# Fitting a nanobody to an HPt domain

A histidine gives HPt domains their name: it is the residue on which these proteins typically carry a phosphoryl group from one signalling partner to the next. Our target is an HPt domain-containing protein from Mongoliitalea, possibly just one domain of it, and our binder is a nanobody.

Target sequence: MPINLNIIDVLAEGDIEFKNELVTALYNSLNEFKERYILGAREHDMAAIQEIRHKVKPSLSLFEMHELTRIVYEGKAILEENGFSPEFRDHLILFRQQVDQAIAYIKPLVEA

Starting nanobody: EVQLVESGGGLVQAGGSLRLSCVASGISIRRRLIAWYRQPPGNERDWVATIYRGRSELADSVKGRFTVSRDNAKNTLYLQMNSLEPEDTATYYCWDFLMVIWGQGTLVTVSS

The two are predicted to dock like this:
Amino acid sequence: MPINLNIIDVLAEGDIEFKNELVTALYNSLNEFKERYILGAREHDMAAIQEIRHKVKPSLSLFEMHELTRIVYEGKAILEENGFSPEFRDHLILFRQQVDQAIAYIKPLVEA
Amino acid sequence: EVQLVESGGGLVQAGGSLRLSCVASGISIRRRLIAWYRQPPGNERDWVATIYRGRSELADSVKGRFTVSRDNAKNTLYLQMNSLEPEDTATYYCWDFLMVIWGQGTLVTVSS
């Protein structure tokens, strides 16, 4: 499972409006993560990638997004060792796949 | 505008105590999921504690030594840190899940 949504139900404690707020916040956070990470990669902007990684880390941990977390920190290691290399480009393919999977998983829960 | 401001950091001897504050403005902390994180020198930010609706959770490494609380009238979260160890040396941040924002951090240094 890309996201542990049971945590949302525990935190909401039956408050439907608050549950919807939590789901929407996570959805928006994942979309921002994807957009800023990919933009940072395109512009070879290591600081931008570091900034968005730090911003979203609590959400990744809180919702037990283990696979996306693993891929993100593998990408960090690749950048620190080899920079914006072919290896980092391969990482971006995996990153996009995993973040898109997480976004698709939560999207049906966002109110229209 | 929404802000979180941490304070209360400083230099303390091992075995000592400190209380950190996280003052929120622009939001009410009553219904918020807010967490404490810490970043040891040269390391990534690690989760310390979370508070929501009177439920609190603490990382295993600080259980029994740290507690979290809030004062809704002052719109402030507290992290009470007792029995401090040199390994607790870090910059401590508070983080709000719904706005996905961090405070600027407060430095805690624990000397042996």
């Amino acid at each position: 499972m890309p996201i542990n949504l049971n945590i949302i139900d525990v935190l909401a404690e039956g408050d439907i409006e608050f549950k919807n707020e939590l789901v929407t916040a996570l959805y928006n956070s994942l979309n921002e993560f994807k957009e800023r990470y990919i933009l940072g990669a395109r512009e070879h902007d290591m600081a931008a990638i570091q900034e968005i990684r730090h911003k979203v880390k609590p959400s990744l941990s809180l919702f037990e997004m283990h696979e996306l977390t693993r891929i993100v920190y593998e990408g960090k290691a690749i950048l620190e060792e080899n920079g914006f290399s072919p290896e980092f480009r391969d990482h971006l393919i995996l990153f996009r796949q995993q973040v898109d999977q997480a976004i698709a998983y939560i999207k049906p829960l966002v109110e229209a | 505008e929404v802000q979180l401001v941490e304070s209360g950091g400083g230099l303390v001897q091992a075995g000592g105590s400190l209380r950190l504050s996280c003052v929120a403005s622009g939001i009410s902390i009553r219904r918020r999921l807010i967490a404490w994180y810490r970043q040891p020198p040269g390391n990534e930010r690690d989760w310390v504690a979370t508070i929501y609706r009177g439920r609190s959770e603490l990382a295993d490494s600080v259980k029994g030594r740290f507690t979290v609380s809030r004062d809704n009238a002052k719109n402030t979260l507290y992290l009470q840190m007792n029995s401090l160890e040199p390994e607790d040396t870090a910059t401590y941040y508070c983080w709000d899940f719904l706005m996905v924002i961090w405070g600027q951090g407060t430095l805690v240094t624990v000397s042996s």

Every structure and outcome here is a model's prediction of the interface, and none is a laboratory measurement. Each step mutates the best design so far, called the incumbent, and is compared with it. The first incumbent is the starting nanobody, which the model cannot place on the target with confidence. Residues are numbered sequentially along each chain, without an antibody numbering scheme.

## 1. Positions 53 and 98

Q: What happens with glycine in place of the binder's Arg53 in CDR2 and tryptophan in place of Leu98 in CDR3, neither of which has reliable contacts?

A: The pair scores level with the incumbent and is set aside. The binder's placement remains uncertain, so we learn little about either side chain.

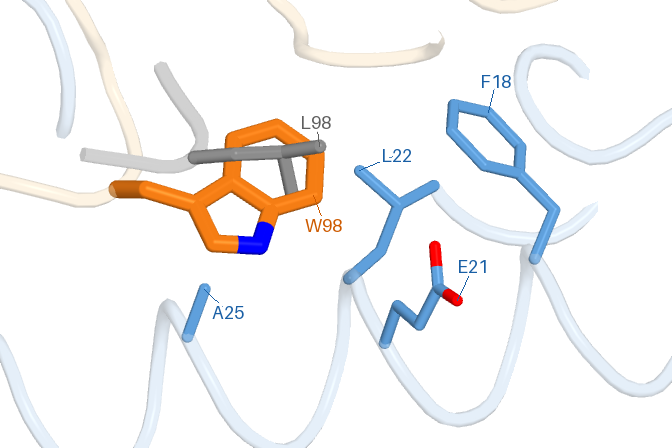
Tryptophan in place of Leu98 near target Phe18, Glu21, Leu22 and Ala25, with the old side chain gray, the new one orange and target residues blue. These views use one predicted model apiece and draw its polar contacts as dashes; the text follows the consensus of the predictions, so the two can differ.

## 2. Position 53

Q: What about isoleucine in place of the binder's Arg53, again with no known partner?

A: The score is essentially unchanged, and arginine stays. Trading a charge for a branched hydrocarbon does not settle the binder on the target.

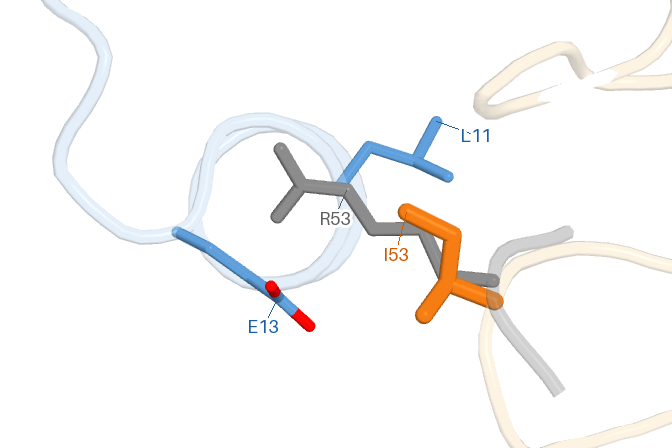
Isoleucine in place of Arg53 near target Leu11 and Glu13, with the old binder overlaid on the new pose.

## 3. Positions 31 and 52

Q: The binder's Arg31 in CDR1 and Tyr52 in CDR2 have no dependable contacts either. How do lysine in place of Arg31 and histidine in place of Tyr52 fare?

A: They tie with the incumbent and are dropped. There is still no trustworthy pose to interpret.

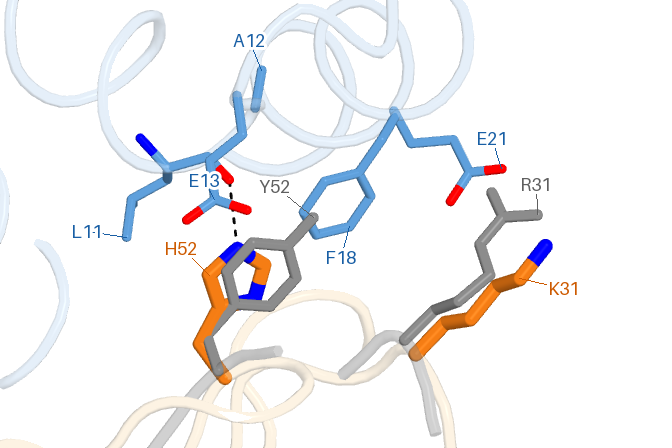
Lysine at 31 and histidine at 52, with target Leu11, Ala12, Glu13, Phe18 and Glu21.

## 4. Positions 52 and 100

Q: Still without a settled pose, what comes of tryptophan in place of the binder's Tyr52 and glutamate in place of Val100 in CDR3?

A: This design scores above the incumbent and replaces it. Trp52 rests against the target's Leu11. Glu100 hydrogen-bonds to the target's Ser29 and lies against Lys55, although it also approaches the negatively charged Glu32. A broader ring and a new polar anchor could both help, and the credit cannot be divided between them.

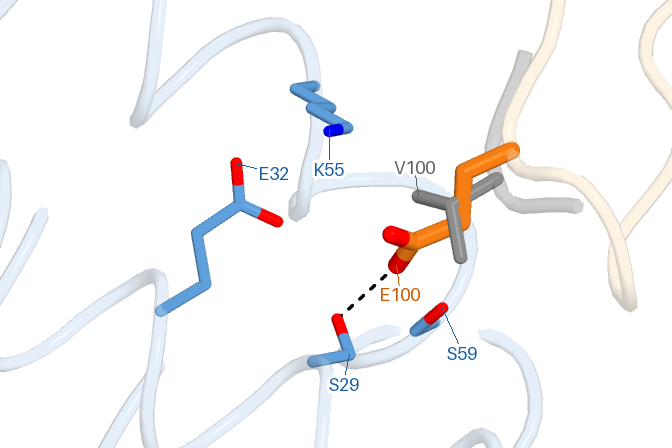
Glutamate in place of Val100, with target Ser29, Glu32, Lys55 and Ser59.

## 5. Position 98

Q: The binder's Leu98 touches the target's Glu21. What does phenylalanine in place of Leu98 do?

A: It scores above the incumbent and is carried forward. The ring keeps Glu21 and reaches the target's Phe18, Leu22 and Ala25, while the binder's Tyr37 loses touch with target Pro58. Phenylalanine probably covers this largely nonpolar helix face more fully. Tryptophan in step 1 was no fair comparison, since that design had a second mutation and no stable placement.

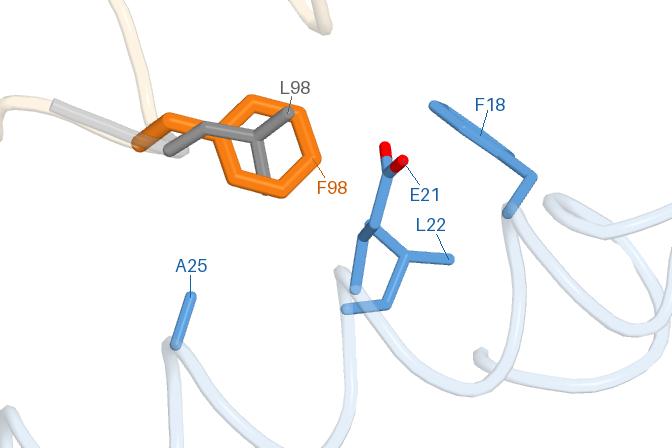
Phenylalanine in place of Leu98, with target Phe18, Glu21, Leu22 and Ala25.

## 6. Position 98

Q: With the binder's Phe98 lying across target Phe18, Glu21, Leu22 and Ala25, how does isoleucine in place of Phe98 compare?

A: It scores far below the incumbent. Isoleucine only grazes Glu21 and Ala25, and the binder's Arg31 loses its salt bridge to Glu21. Being hydrophobic seems insufficient here without the ring's reach and flat face.

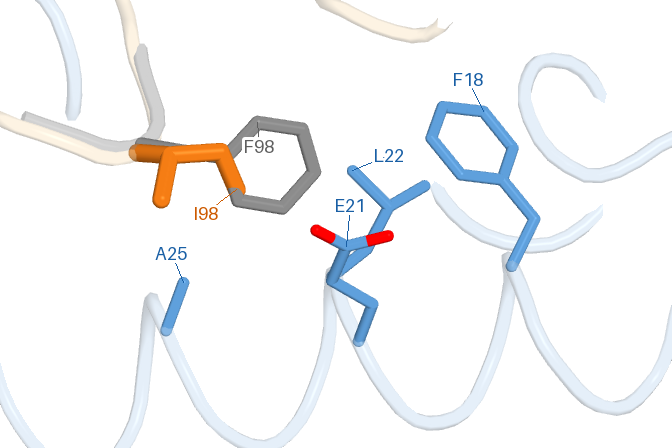
Isoleucine in place of Phe98, with target Phe18, Glu21, Leu22 and Ala25.

## 7. Position 33

Q: In CDR1, the binder's Leu33 sits against the target's Leu11 and Leu62. What is the effect of methionine in place of Leu33?

A: The result is far below the incumbent, so leucine stays. Methionine keeps Leu11 but exchanges Leu62 for Leu22. The binder's Trp95 and Phe97 also part from target Ser59 and Leu26, respectively. The longer, unbranched chain may disturb the fit of nearby CDR3.

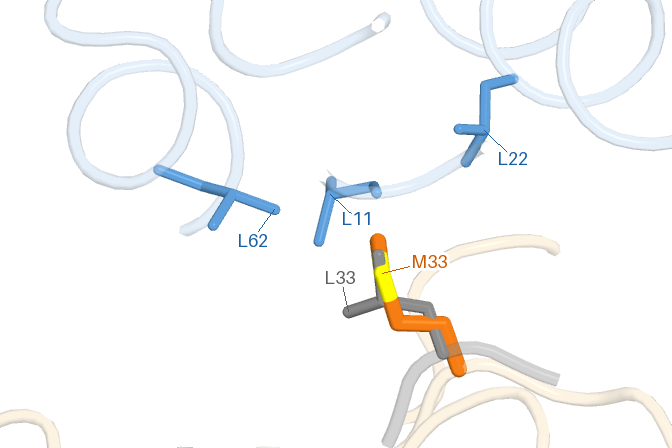
Methionine in place of Leu33, with target Leu11, Leu22 and Leu62.

## 8. Position 29

Q: The binder's Ile29, in CDR1, makes no lasting contact with the target. Does valine in place of Ile29 matter?

A: The score hardly moves, and isoleucine is retained. Valine also stays clear of the target, which likely explains why losing a carbon goes unnoticed.

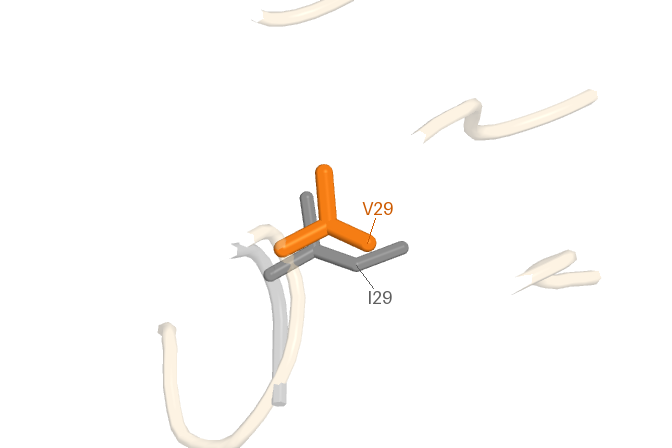
Valine in place of Ile29, with no target residue near enough to draw.

## 9. Position 52

Q: The binder's Trp52 leans on target Leu11 and hydrogen-bonds to its backbone. What follows from arginine in place of Trp52?

A: It draws with the incumbent, which keeps its place. Arginine bonds to the backbone of the target's Ala12, lies against Phe18 and forms a salt bridge with Asp15. The binder's Tyr37 and Trp47 gain contacts, while its Leu33, Arg55 and Glu100 lose some. In this pose, the gains and losses appear to cancel.

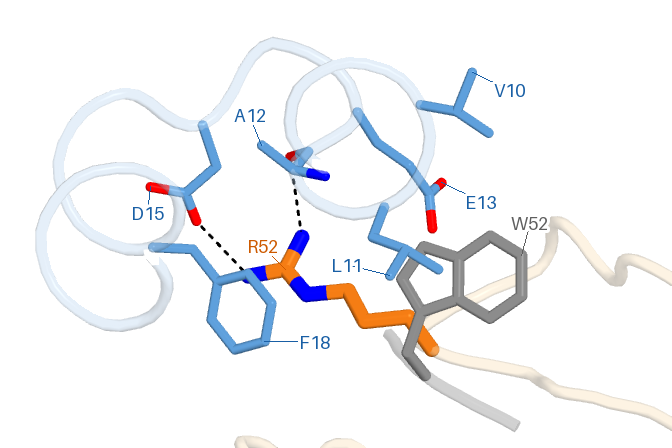
Arginine in place of Trp52, with target Val10, Leu11, Ala12, Glu13, Asp15 and Phe18.

## 10. Position 33

Q: What about alanine in place of the binder's Leu33, the neighbor of target Leu11 and Leu62?

A: Alanine lands far below the incumbent, and the model can no longer place the binder confidently. A methyl group probably leaves a gap between the target's leucines. Taken with methionine, this suggests that both size and shape matter here.

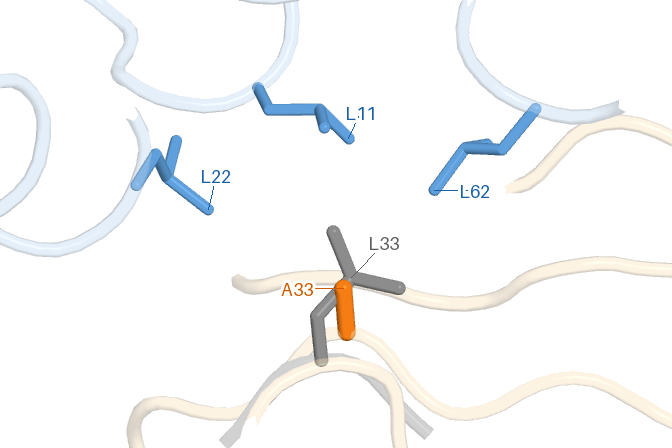
Alanine in place of Leu33, with target Leu11, Leu22 and Leu62.

## 11. Position 57

Q: The binder's Glu57, in CDR2, has no consistent partner on the target. How does alanine in place of Glu57 do?

A: It scores about the same and is not adopted. Alanine finds no partner either, so the charge seems to contribute little in this pose.

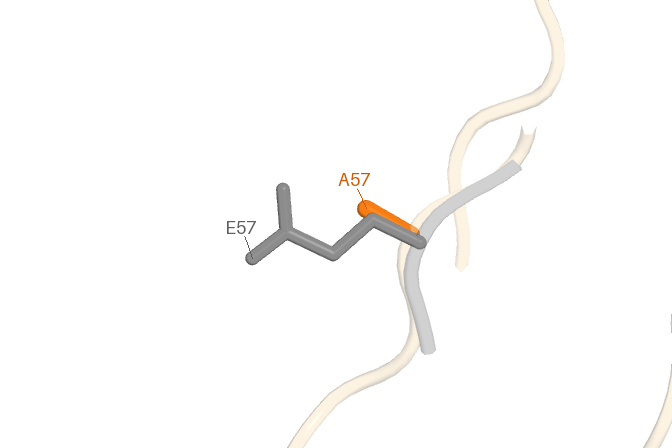
Alanine in place of Glu57, with no target residue within drawing range.

## 12. Positions 28 and 55

Q: The binder's Ser28 in CDR1 has no steady contact, while its Arg55 in CDR2 forms a salt bridge with target Glu13. What happens with alanine in place of Ser28 and glycine in place of Arg55?

A: The two designs come out even, and the incumbent stands. Neither new residue engages the target, but the binder's Tyr37 regains target Pro58. The salt bridge may be worth little, or its loss may be offset.

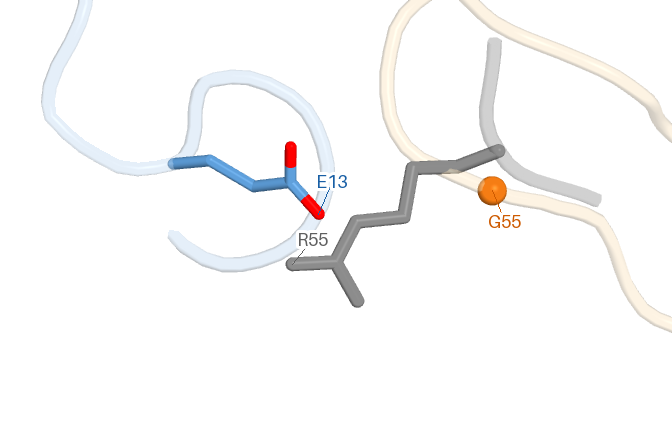
Glycine in place of Arg55, with target Glu13.

## 13. Position 100

Q: The binder's Glu100 hydrogen-bonds to target Ser29 and Ser59, touches Lys55 and sits close to Glu32. What does aspartate in place of Glu100 change?

A: It scores above the incumbent and takes over. The pose shifts, and Asp100 gives up the serines for a salt bridge with Lys55, still near Glu32. The binder's Tyr37 also engages Lys55, its Arg31 moves from target Glu21 to Glu17, and its Leu33 leaves both target leucines. The shorter acid may pair better with the lysine, though so much moves that the cause is uncertain.

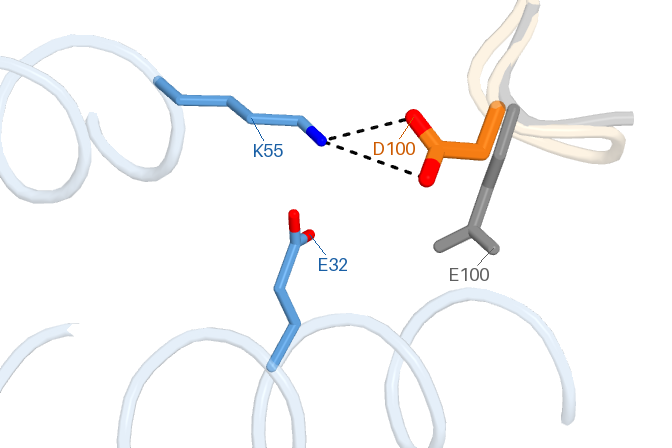
Aspartate in place of Glu100, with target Glu32 and Lys55 and the old binder overlaid on the new pose.

## 14. Position 52

Q: The binder's Trp52 now nestles against target Leu11, Phe18 and Leu62. How does arginine in place of Trp52 fare in this setting?

A: This time it scores far below the incumbent. Arginine retains only Leu11, and the pose shifts again. The binder's Glu44 gains a salt bridge to target Lys57, but its Tyr37 loses Lys55 and its Arg31 loses Glu17. Compared with step 9, tryptophan apparently has more nonpolar surface to cover, and arginine makes no compensating bridge to target Asp15.

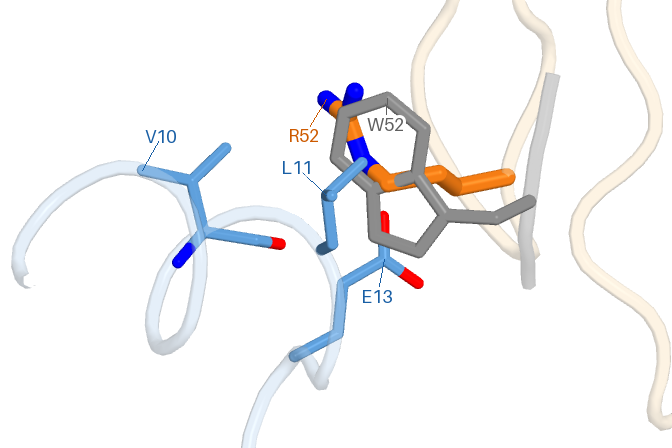
Arginine in place of Trp52, with target Val10, Leu11 and Glu13 and the old binder overlaid on the new pose.

## 15. Position 53

Q: The binder's Arg53 forms salt bridges with target Glu13 and Asp15 and touches Phe18. What comes of phenylalanine in place of Arg53?

A: It scores below the incumbent and is discarded. The ring meets target Leu11 and Phe18, as does the binder's Arg31, but the bridges from binder Arg31 and Arg55 disappear along with Arg53's. A wholly nonpolar ring may be a poor match for this acidic edge.

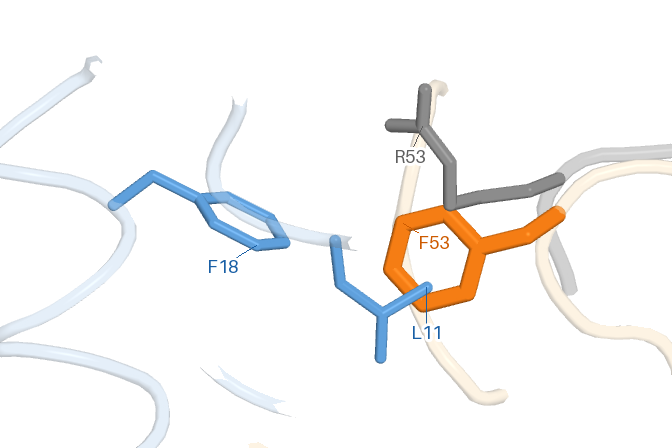
Phenylalanine in place of Arg53, with target Leu11 and Phe18 and the old binder overlaid on the new pose.

## 16. Position 53

Q: Starting from the same contacts with target Glu13, Asp15 and Phe18, what about histidine in place of the binder's Arg53?

A: Histidine scores above the incumbent and is kept. It tucks against the target's Val10, Leu11 and Glu13. The binder's Arg31 trades target Glu17 for Phe18 and the Ala12 backbone, and its Leu33 returns to Leu62, though its Glu44 and Asp46 each lose a contact. Arg53's salt bridges are evidently dispensable, and a small polar ring may suit this border between greasy and acidic residues.

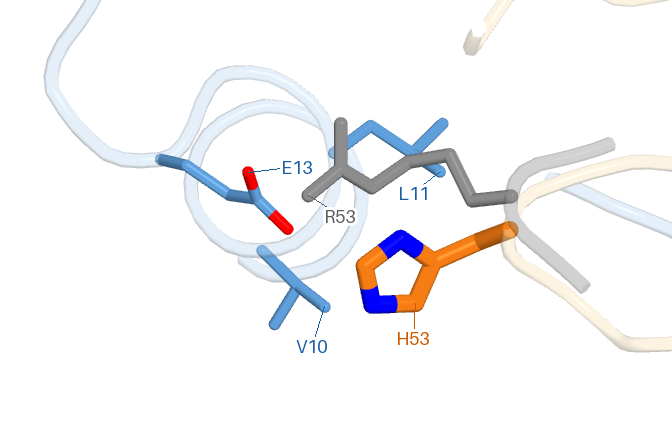
Histidine in place of Arg53, with target Val10, Leu11 and Glu13 and the old binder overlaid on the new pose.

## 17. Position 55

Q: The binder's Arg55 now has no steady contact with the target. What is the effect of glycine in place of Arg55 alone?

A: The design scores far below the incumbent, and arginine stays. Glycine makes no contact either, yet the binder's Tyr37 and Trp47 lose hydrogen bonds to target His54, and its Arg45 loses a salt bridge to Glu51. Local contacts do not explain this. Glycine may loosen CDR2 in a way that this pose tolerates less well than that of step 12.

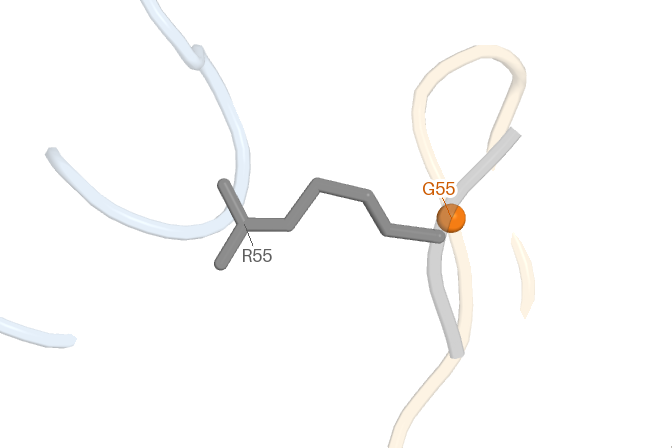
Glycine in place of Arg55, with the old binder overlaid on the new pose and no target residue close enough to draw.

## What this target wants

The best design comes from step 16 and carries Trp52, His53, Phe98 and Asp100. It scores far above the starting nanobody, and its predicted interface is confident.

Final nanobody: EVQLVESGGGLVQAGGSLRLSCVASGISIRRRLIAWYRQPPGNERDWVATIWHGRSELADSVKGRFTVSRDNAKNTLYLQMNSLEPEDTATYYCWDFFMDIWGQGTLVTVSS

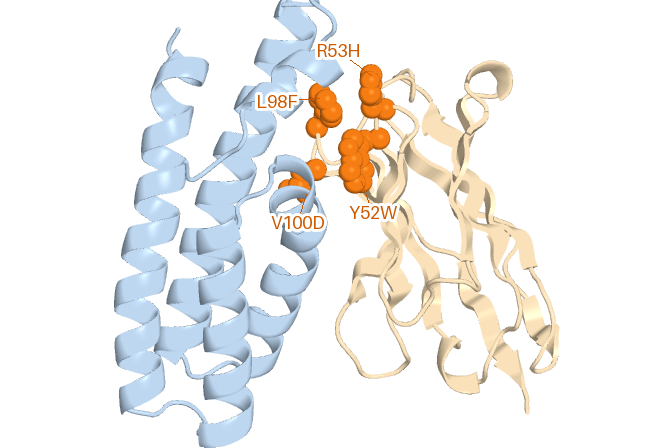
The final complex, with the target pale blue, the binder pale orange and side chains that differ from the start as orange spheres.

The predictions favor well-fitted hydrophobic side chains over the target's nonpolar patch. The binder's Phe98 covers target Phe18 and Leu22, its Phe97 spans Leu22, Leu26 and Phe63, its Trp52 meets Leu11 and Leu62, and its Leu33 also rests on Leu62.

At the edges, they favor polar residues: histidine at binder position 53 beside target Glu13, and aspartate at 100 facing target Lys55. The binder's Arg31 and Arg32 pair with target Asp15 and Glu21. Its framework contributes too, with Tyr37 and Trp47 against target His54 and Pro58, Arg45 paired with Glu51, and Trp102 joining CDR3's Trp95 on Lys55, though none of these was mutated.

The predictions argue against isoleucine at binder position 98, methionine or alanine at 33, and phenylalanine at 53. Arginine at 52 and glycine at 55 look harmless in one setting and very costly in a later one, so a tolerated mutation needs checking again whenever the pose moves.